# Mutating a minibinder against a Clp protease subunit

The target was the proteolytic subunit of the ATP-dependent Clp protease from Sphingomonadales, and the binder was a 66-residue miniprotein. All structures and effects on binding described here were computed, and none was measured at the bench.

Target sequence: MNRKLFALARDNAGRGSGIRSEASGDSATIYIYDVIDAYWGVSAADVAAELSKITAKNLTVRINTPGGDVFEARAIMTLLVEHPAKITAKIDGVAASAGSVIALAAETVEIADGGFYMIHKGWTFVMGNADDLRTTAGLLDKIDASLIADYVAKTGKDAAEIETLMKAETWFSAEEAVAAGFVDAIMPTTAAKAKANARAFNLAIYDKAPQALTEPEPEPDDSVRERMLARLGLYERTAA

Starting design: SNSDLYETVVLVLVNEKGDVKYVEATVEKAKADKQIAIVLIKYAKEGYDHLGNLDKNGKIVLRIFI

Here is the predicted structure of the unmutated complex.
Amino acid sequence: MNRKLFALARDNAGRGSGIRSEASGDSATIYIYDVIDAYWGVSAADVAAELSKITAKNLTVRINTPGGDVFEARAIMTLLVEHPAKITAKIDGVAASAGSVIALAAETVEIADGGFYMIHKGWTFVMGNADDLRTTAGLLDKIDASLIADYVAKTGKDAAEIETLMKAETWFSAEEAVAAGFVDAIMPTTAAKAKANARAFNLAIYDKAPQALTEPEPEPDDSVRERMLARLGLYERTAA
Amino acid sequence: SNSDLYETVVLVLVNEKGDVKYVEATVEKAKADKQIAIVLIKYAKEGYDHLGNLDKNGKIVLRIFI
Repeated sequence: MNRKLFALARDNAGRGSGIRSEASGDSATIYIYDVIDAYWGVSAADVAAELSKITAKNLTVRINTPGGDVFEARAIMTLLVEHPAKITAKIDGVAASAGSVIALAAETVEIADGGFYMIHKGWTFVMGNADDLRTTAGLLDKIDASLIADYVAKTGKDAAEIETLMKAETWFSAEEAVAAGFVDAIMPTTAAKAKANARAFNLAIYDKAPQALTEPEPEPDDSVRERMLARLGLYERTAA
Repeated sequence: SNSDLYETVVLVLVNEKGDVKYVEATVEKAKADKQIAIVLIKYAKEGYDHLGNLDKNGKIVLRIFI
């Protein structure tokens, strides 16, 4: 049984730089550079806290994320849509799945040259009798229908076409993402930087991830545990 | 009372073999996510992934990834 996607948050916890914001004049930027998760990464609560500091009229949301929890992603989208600023999303490396959906909260979506945009169907683990399995399948269908509606609204593609692309776990290069309508423009940024940003994450957990993003490189000399404890250290110091 | 500041959560965990483990944790409501994460780190070292939490009716509130 392949449960690689079940470990997405655990394997990627703390691999990104997390969440932060900065403001200058009438512009602000928020960085979402981690897995999307209430426990292991960037949460909707984290985004809400950063957004509460932002009164600028123009907000850039910079995204580099391997994906994550659908409910956290939905909450983040709502927070962004309801914020009064005019929002531009910039994909600095990878916007996989939950990250690809969060980007759609913005009026304008840009992607770094060399960046990647990925869409796929929702997934979970379930065990039970036939009624339990059918109930869970029905929930996933509703979640997928909601994701399809978002992608349709952005691209103008038919819902069936979007579902086919999601079923296939489709990875779009920057040029492909623009051509397919998921992204509005390619940013003037170096492809080497976008690749480095995306390679911060373990994307080999996805079956169809491009080889350029999953080729072996030296990993940090820390364990998943050490990365998570460092992140929780920030939470513990803040809570105290 | 101070007991109203705490809640009990039941974490449902699964390993690669398909073994399911139920872990009861008492957490401070204001810090629940942080304290749950600490418990999850402990069991991640033993190869367990967090499937979801039990609700009041004993049903798993599943984690769904995209």

The binder's C-terminal tail, Arg63 to Ile66, lay along the target and made backbone hydrogen bonds to target Gly68, Val70, Ser97, Trp123 and Thr124. The binder's first helix leaned against target Tyr39 and Trp40, while its third strand met target Phe6, Arg10 and Phe125. Each step mutated the incumbent, meaning the best design so far, and was compared with it.

## Step 1: I41V/D49P

I41V/D49P ranked far worse than the start. Binder Ile41 had touched target Met228, and binder Asp49 had rested on target Phe6 while forming a salt bridge with Arg10. The variant could not be placed reliably. Proline removed that charge and may have distorted the strand, though the valine could also have contributed.

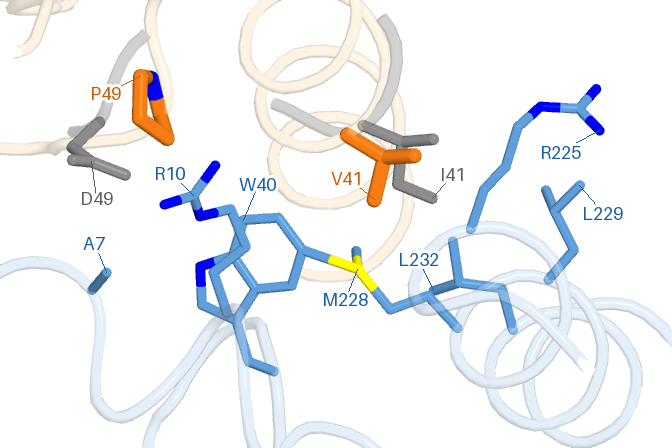
I41V/D49P laid onto the earlier pose near target Arg10 and Met228, with old side chains gray, new ones orange and target residues blue. In every panel, a dashed line is a polar contact in that particular model; the discussion ignores those that don't recur across predictions.

## Step 2: I41Y/F65Y

With I41Y/F65Y, predicted affinity was essentially unchanged, and the start remained the incumbent. Binder Tyr41 reached target Arg225 as well as Met228. Binder Tyr65 lost the phenylalanine's packing against target Trp123 but kept the backbone hydrogen bond to it. Either that packing mattered little, or gains along the helix offset it.

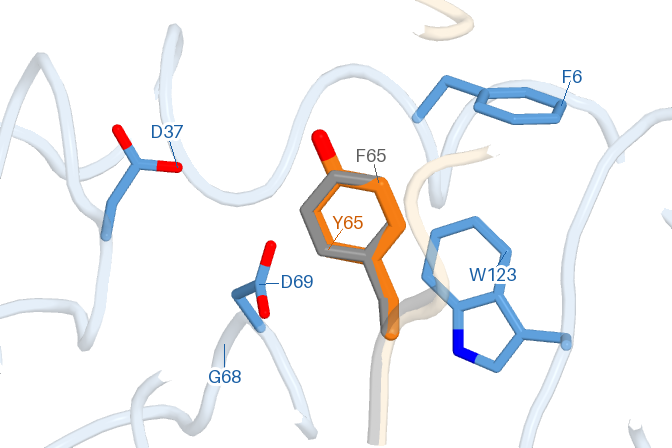
F65Y beside target Gly68 and Trp123.

## Step 3: N15E/I64W

N15E/I64W lowered predicted affinity sharply. Binder Asn15 had only grazed target Arg3, whereas binder Ile64 had nestled among target Val70, Phe71, Leu139, Leu140 and Ile143. No dependable pose emerged. Tryptophan was probably too bulky for this hydrophobic pocket, although it was not tested alone.

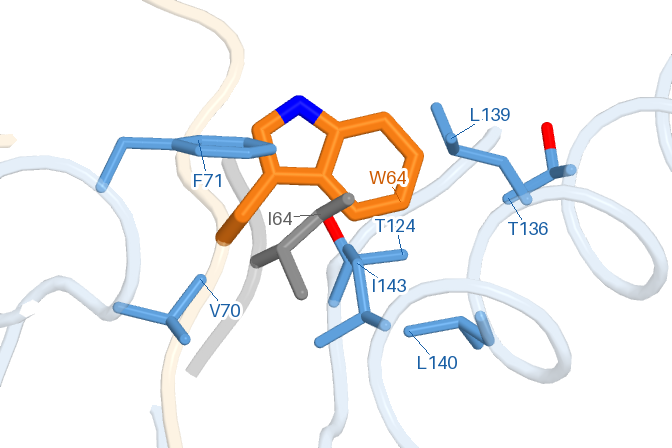
I64W with target Val70, Phe71, Leu139, Leu140 and Ile143.

## Step 4: D33F/I36A

D33F/I36A ranked about level with the incumbent and was not kept. Both binder positions still met target Tyr39, and the new phenylalanine also reached target Ala38. This stretch of helix seemed tolerant of changes in size and charge, unless the effects cancelled.

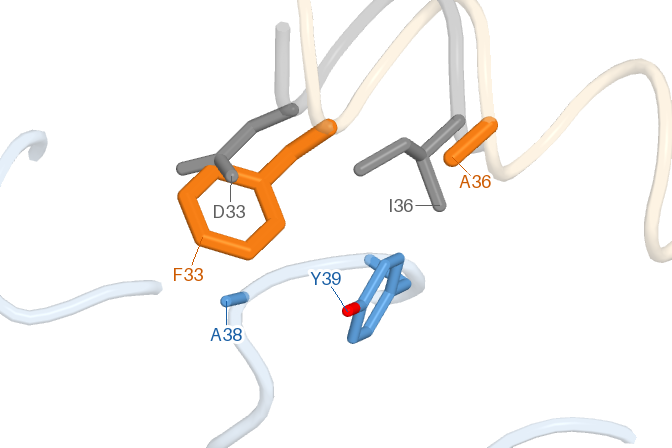
D33F/I36A next to target Ala38 and Tyr39.

## Step 5: L51A/L62P

L51A/L62P ranked better and became the incumbent. Binder Ala51 retained the leucine's contacts with target Phe6 and Phe125. Binder Pro62, like the leucine it replaced, only brushed the target, and nearby Ile60 gained contact with target Met127. A smaller residue at 51 may have eased the fit, or proline may have stiffened the approach to the tail.

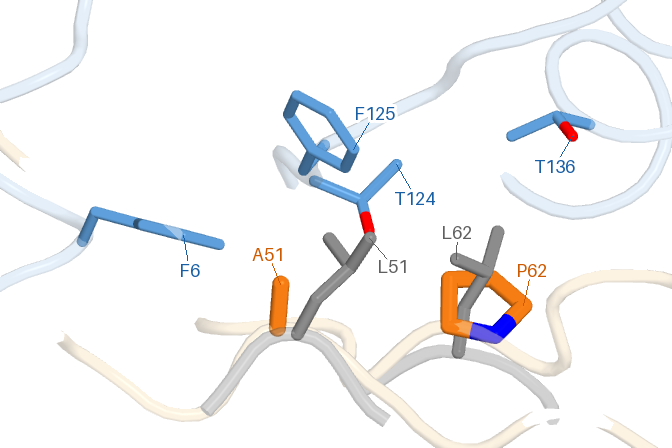
L51A/L62P with target Phe6, Thr124 and Phe125.

## Step 6: L40F/I41G

L40F/I41G made no appreciable difference to the ranking, so the incumbent stayed. Binder Phe40 kept target Trp40 but lost Tyr39. In the incumbent, binder Ile41 had lain against target Arg225, Met228, Leu229 and Leu232, and glycine gave all of that up. The target's C-terminal segment therefore seemed to offer little, though compensation by the phenylalanine was possible.

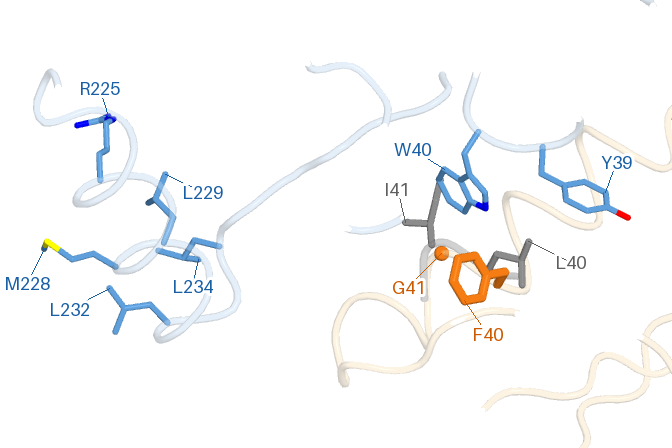
L40F/I41G near target Tyr39, Trp40, Met228 and Leu232.

## Step 7: V14Y/I64K

Predicted affinity was much lower for V14Y/I64K. Binder Val14 had sat against target Phe6 and Phe125, but the variant's position was too uncertain to assign new contacts. Lysine at binder 64 would have brought a charge into a nonpolar pocket, a likely penalty. Crowding by the tyrosine could not be excluded.

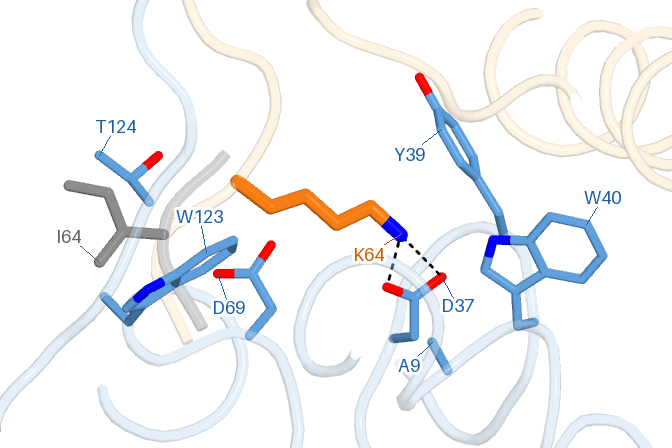
I64K with target Asp37, Asp69, Trp123 and Thr124.

## Step 8: D49R/K59R

D49R/K59R ranked worse. Binder Arg59 preserved the lysine's salt bridge to target Asp132. Binder Arg49 still lay against the target's N-terminal helix, but it set a positive charge beside target Arg10, where aspartate had made an ion pair. Turning attraction into repulsion was the more plausible cause.

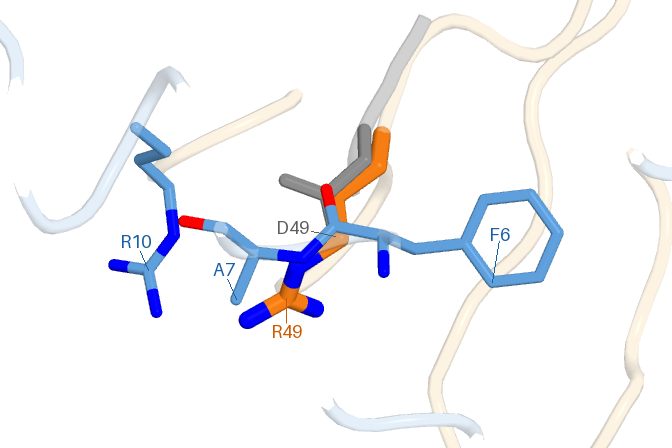
D49R beside target Phe6, Ala7 and Arg10.

## Step 9: Y48E/I66S

Y48E/I66S fell far below the incumbent in predicted affinity, with no trustworthy placement. Binder Tyr48 had made only glancing contact with target Arg10. The binder's terminal Ile66, however, had been tucked against target Val70, Ser97, Ala98 and Leu147. Serine could in principle make the same backbone hydrogen bonds, so the loss of hydrophobic bulk was the main suspect.

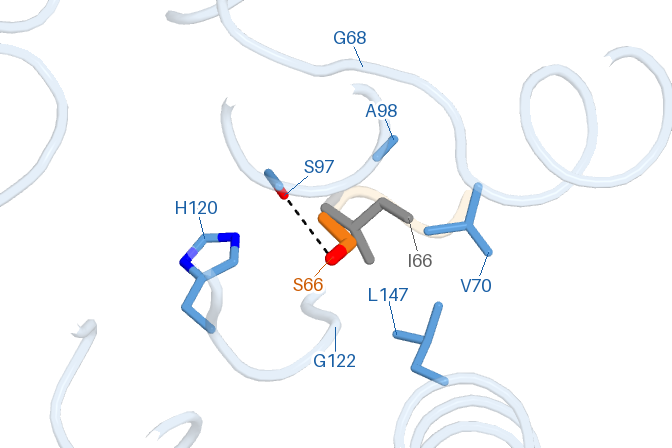
I66S with target Val70, Ser97, Ala98 and Leu147.

## Step 10: D19Q/D49Y

The D19Q/D49Y variant ranked much worse and gave no convincing complex. Binder Asp19 had made no consistent contact with the target, which pointed toward position 49. Tyrosine, like proline and arginine before it, could not supply a negative charge to target Arg10, and its ring may also have fitted poorly.

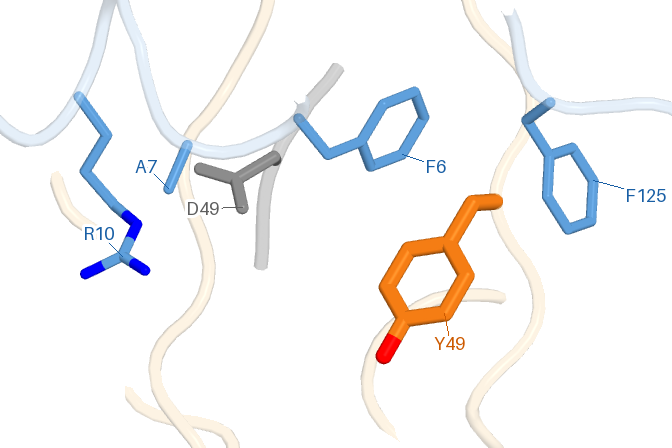
D49Y laid onto the earlier pose near target Phe6, Arg10 and Phe125.

## Step 11: I60E/R63L

I60E/R63L gave lower predicted affinity. Binder Glu60 lost the isoleucine's contact with target Met127. Binder Leu63 kept the backbone hydrogen bond to target Thr124 but gave up the salt bridges to Asp37 and Asp69. The pose shifted, and binder Lys59 parted from target Asp132. Lost packing, lost charge pairing or both could have been responsible.

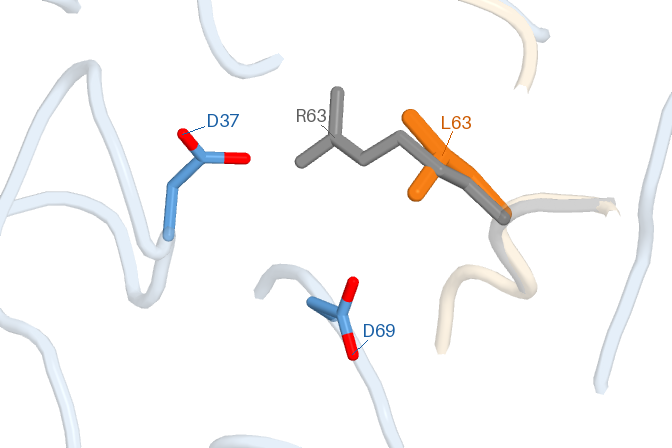
R63L beside target Asp37 and Asp69.

## Step 12: E16T/I41M

Predicted affinity rose with E16T/I41M, and both mutations were carried forward. Binder Thr16 lost the glutamate's salt bridge to target Arg10, and binder Met41 retained only Leu232 of the target's C-terminal segment. Binder Ala37 gained a backbone hydrogen bond to target Trp40, but the contacts did not readily explain the improvement.

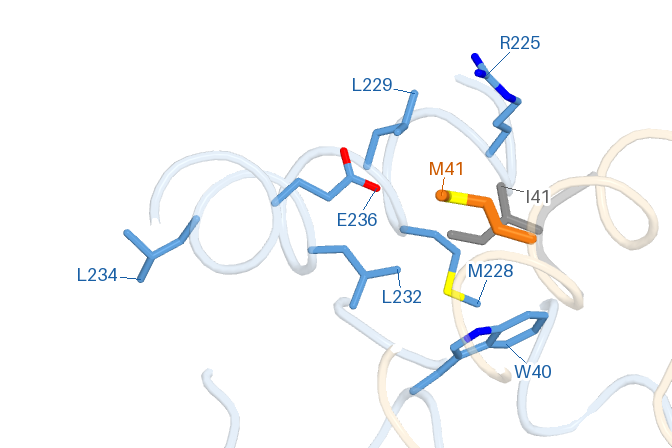
I41M with target Trp40, Met228 and Leu232.

## Step 13: V20Y/M41V

V20Y/M41V ranked far worse than the new incumbent. Binder Val20 had fitted against target Phe125 and Met127, where tyrosine may have been too large. The pose was too uncertain to confirm this. Valine at binder 41 had also featured in step 1, and its low helix propensity was a possible factor, but the tolerance of glycine there argued against that explanation.

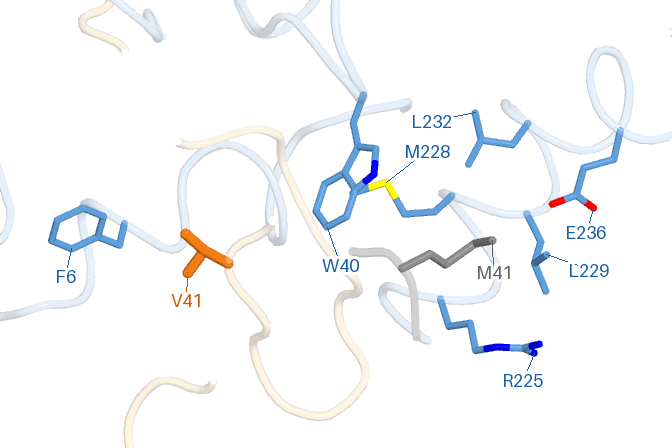
M41V laid onto the earlier pose near target Trp40 and Leu232.

## Step 14: M41R/A51V

M41R/A51V ranked better and took over as incumbent. Binder Arg41 left target Leu232, lay against Trp40 and hydrogen-bonded to the backbone of Tyr39. Its long aliphatic stem and polar tip appeared well suited to this aromatic loop. Binder Val51 kept target Phe6 and Phe125, perhaps filling the space better than alanine while favoring the strand. The two contributions were not separated.

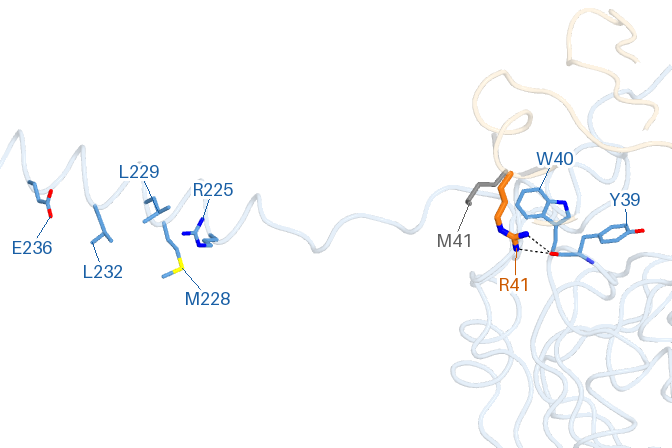
M41R with target Tyr39, Trp40 and Leu232.

## Step 15: R41M/V51W

R41M/V51W brought a large drop in predicted affinity. Binder Met41 still touched target Trp40 but lost the hydrogen bond to Tyr39. Binder Trp51 traded target Phe6 for Met127 and hydrogen-bonded to the Phe125 backbone, while binder Ile60 lost its own contact with Met127. Since methionine had served in an earlier incumbent, crowding by tryptophan was the likelier main cause.

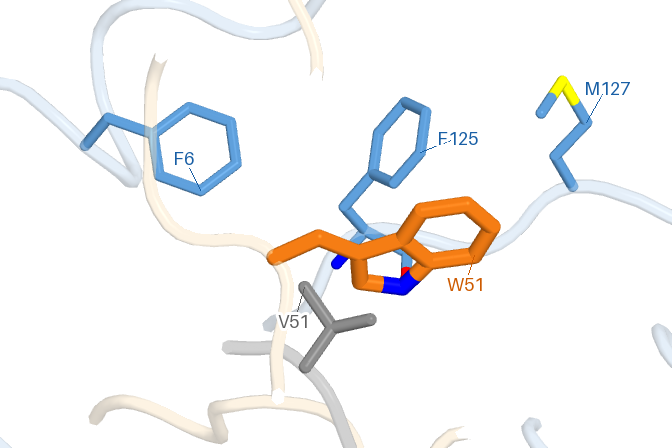
V51W with target Phe6, Phe125 and Met127.

## The best design

The incumbent from step 14 was the best overall. It carried E16T/I41R/L51V/L62P relative to the start and ranked far better than it, with a confidently predicted interface.

Final design: SNSDLYETVVLVLVNTKGDVKYVEATVEKAKADKQIAIVLRKYAKEGYDHVGNLDKNGKIVPRIFI

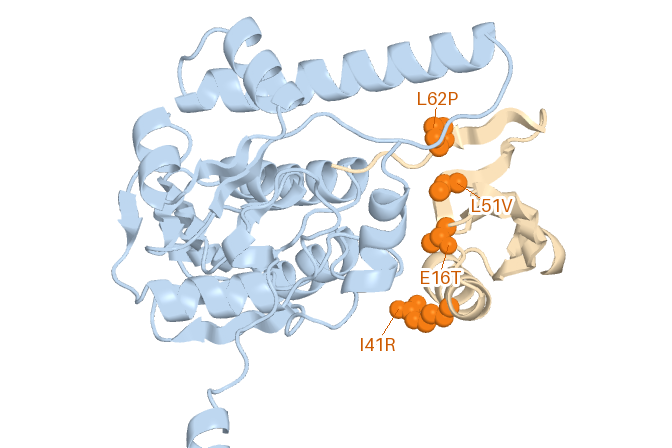
The whole final complex, with the target pale blue, the binder pale orange and side chains that differ from the start as orange spheres.

## What this target wanted

Because mutations came in pairs, preferences at single positions remained inferences. The predictions favored a tail held by backbone hydrogen bonds, with isoleucines at binder 64 and 66 filling the hydrophobic sites around target Val70. They also favored complementary charges: binder Asp49 against target Arg10, and binder Arg63 against target Asp37 and Asp69.

Across target Phe6, Phe125 and Met127, modest aliphatic side chains did best, namely valine at binder 14, 20 and 51 and isoleucine at 60. Binder Thr16, Pro62 and Arg41 each accompanied a gain, the arginine engaging the target's Tyr39–Trp40 loop. Contact with the target's C-terminal segment appeared dispensable.

The predictions disfavored large aromatics at binder 14, 20, 51 or 64, a charge at 60 or 64, a small polar residue at 66, and loss of the matching charge at 49 or 63.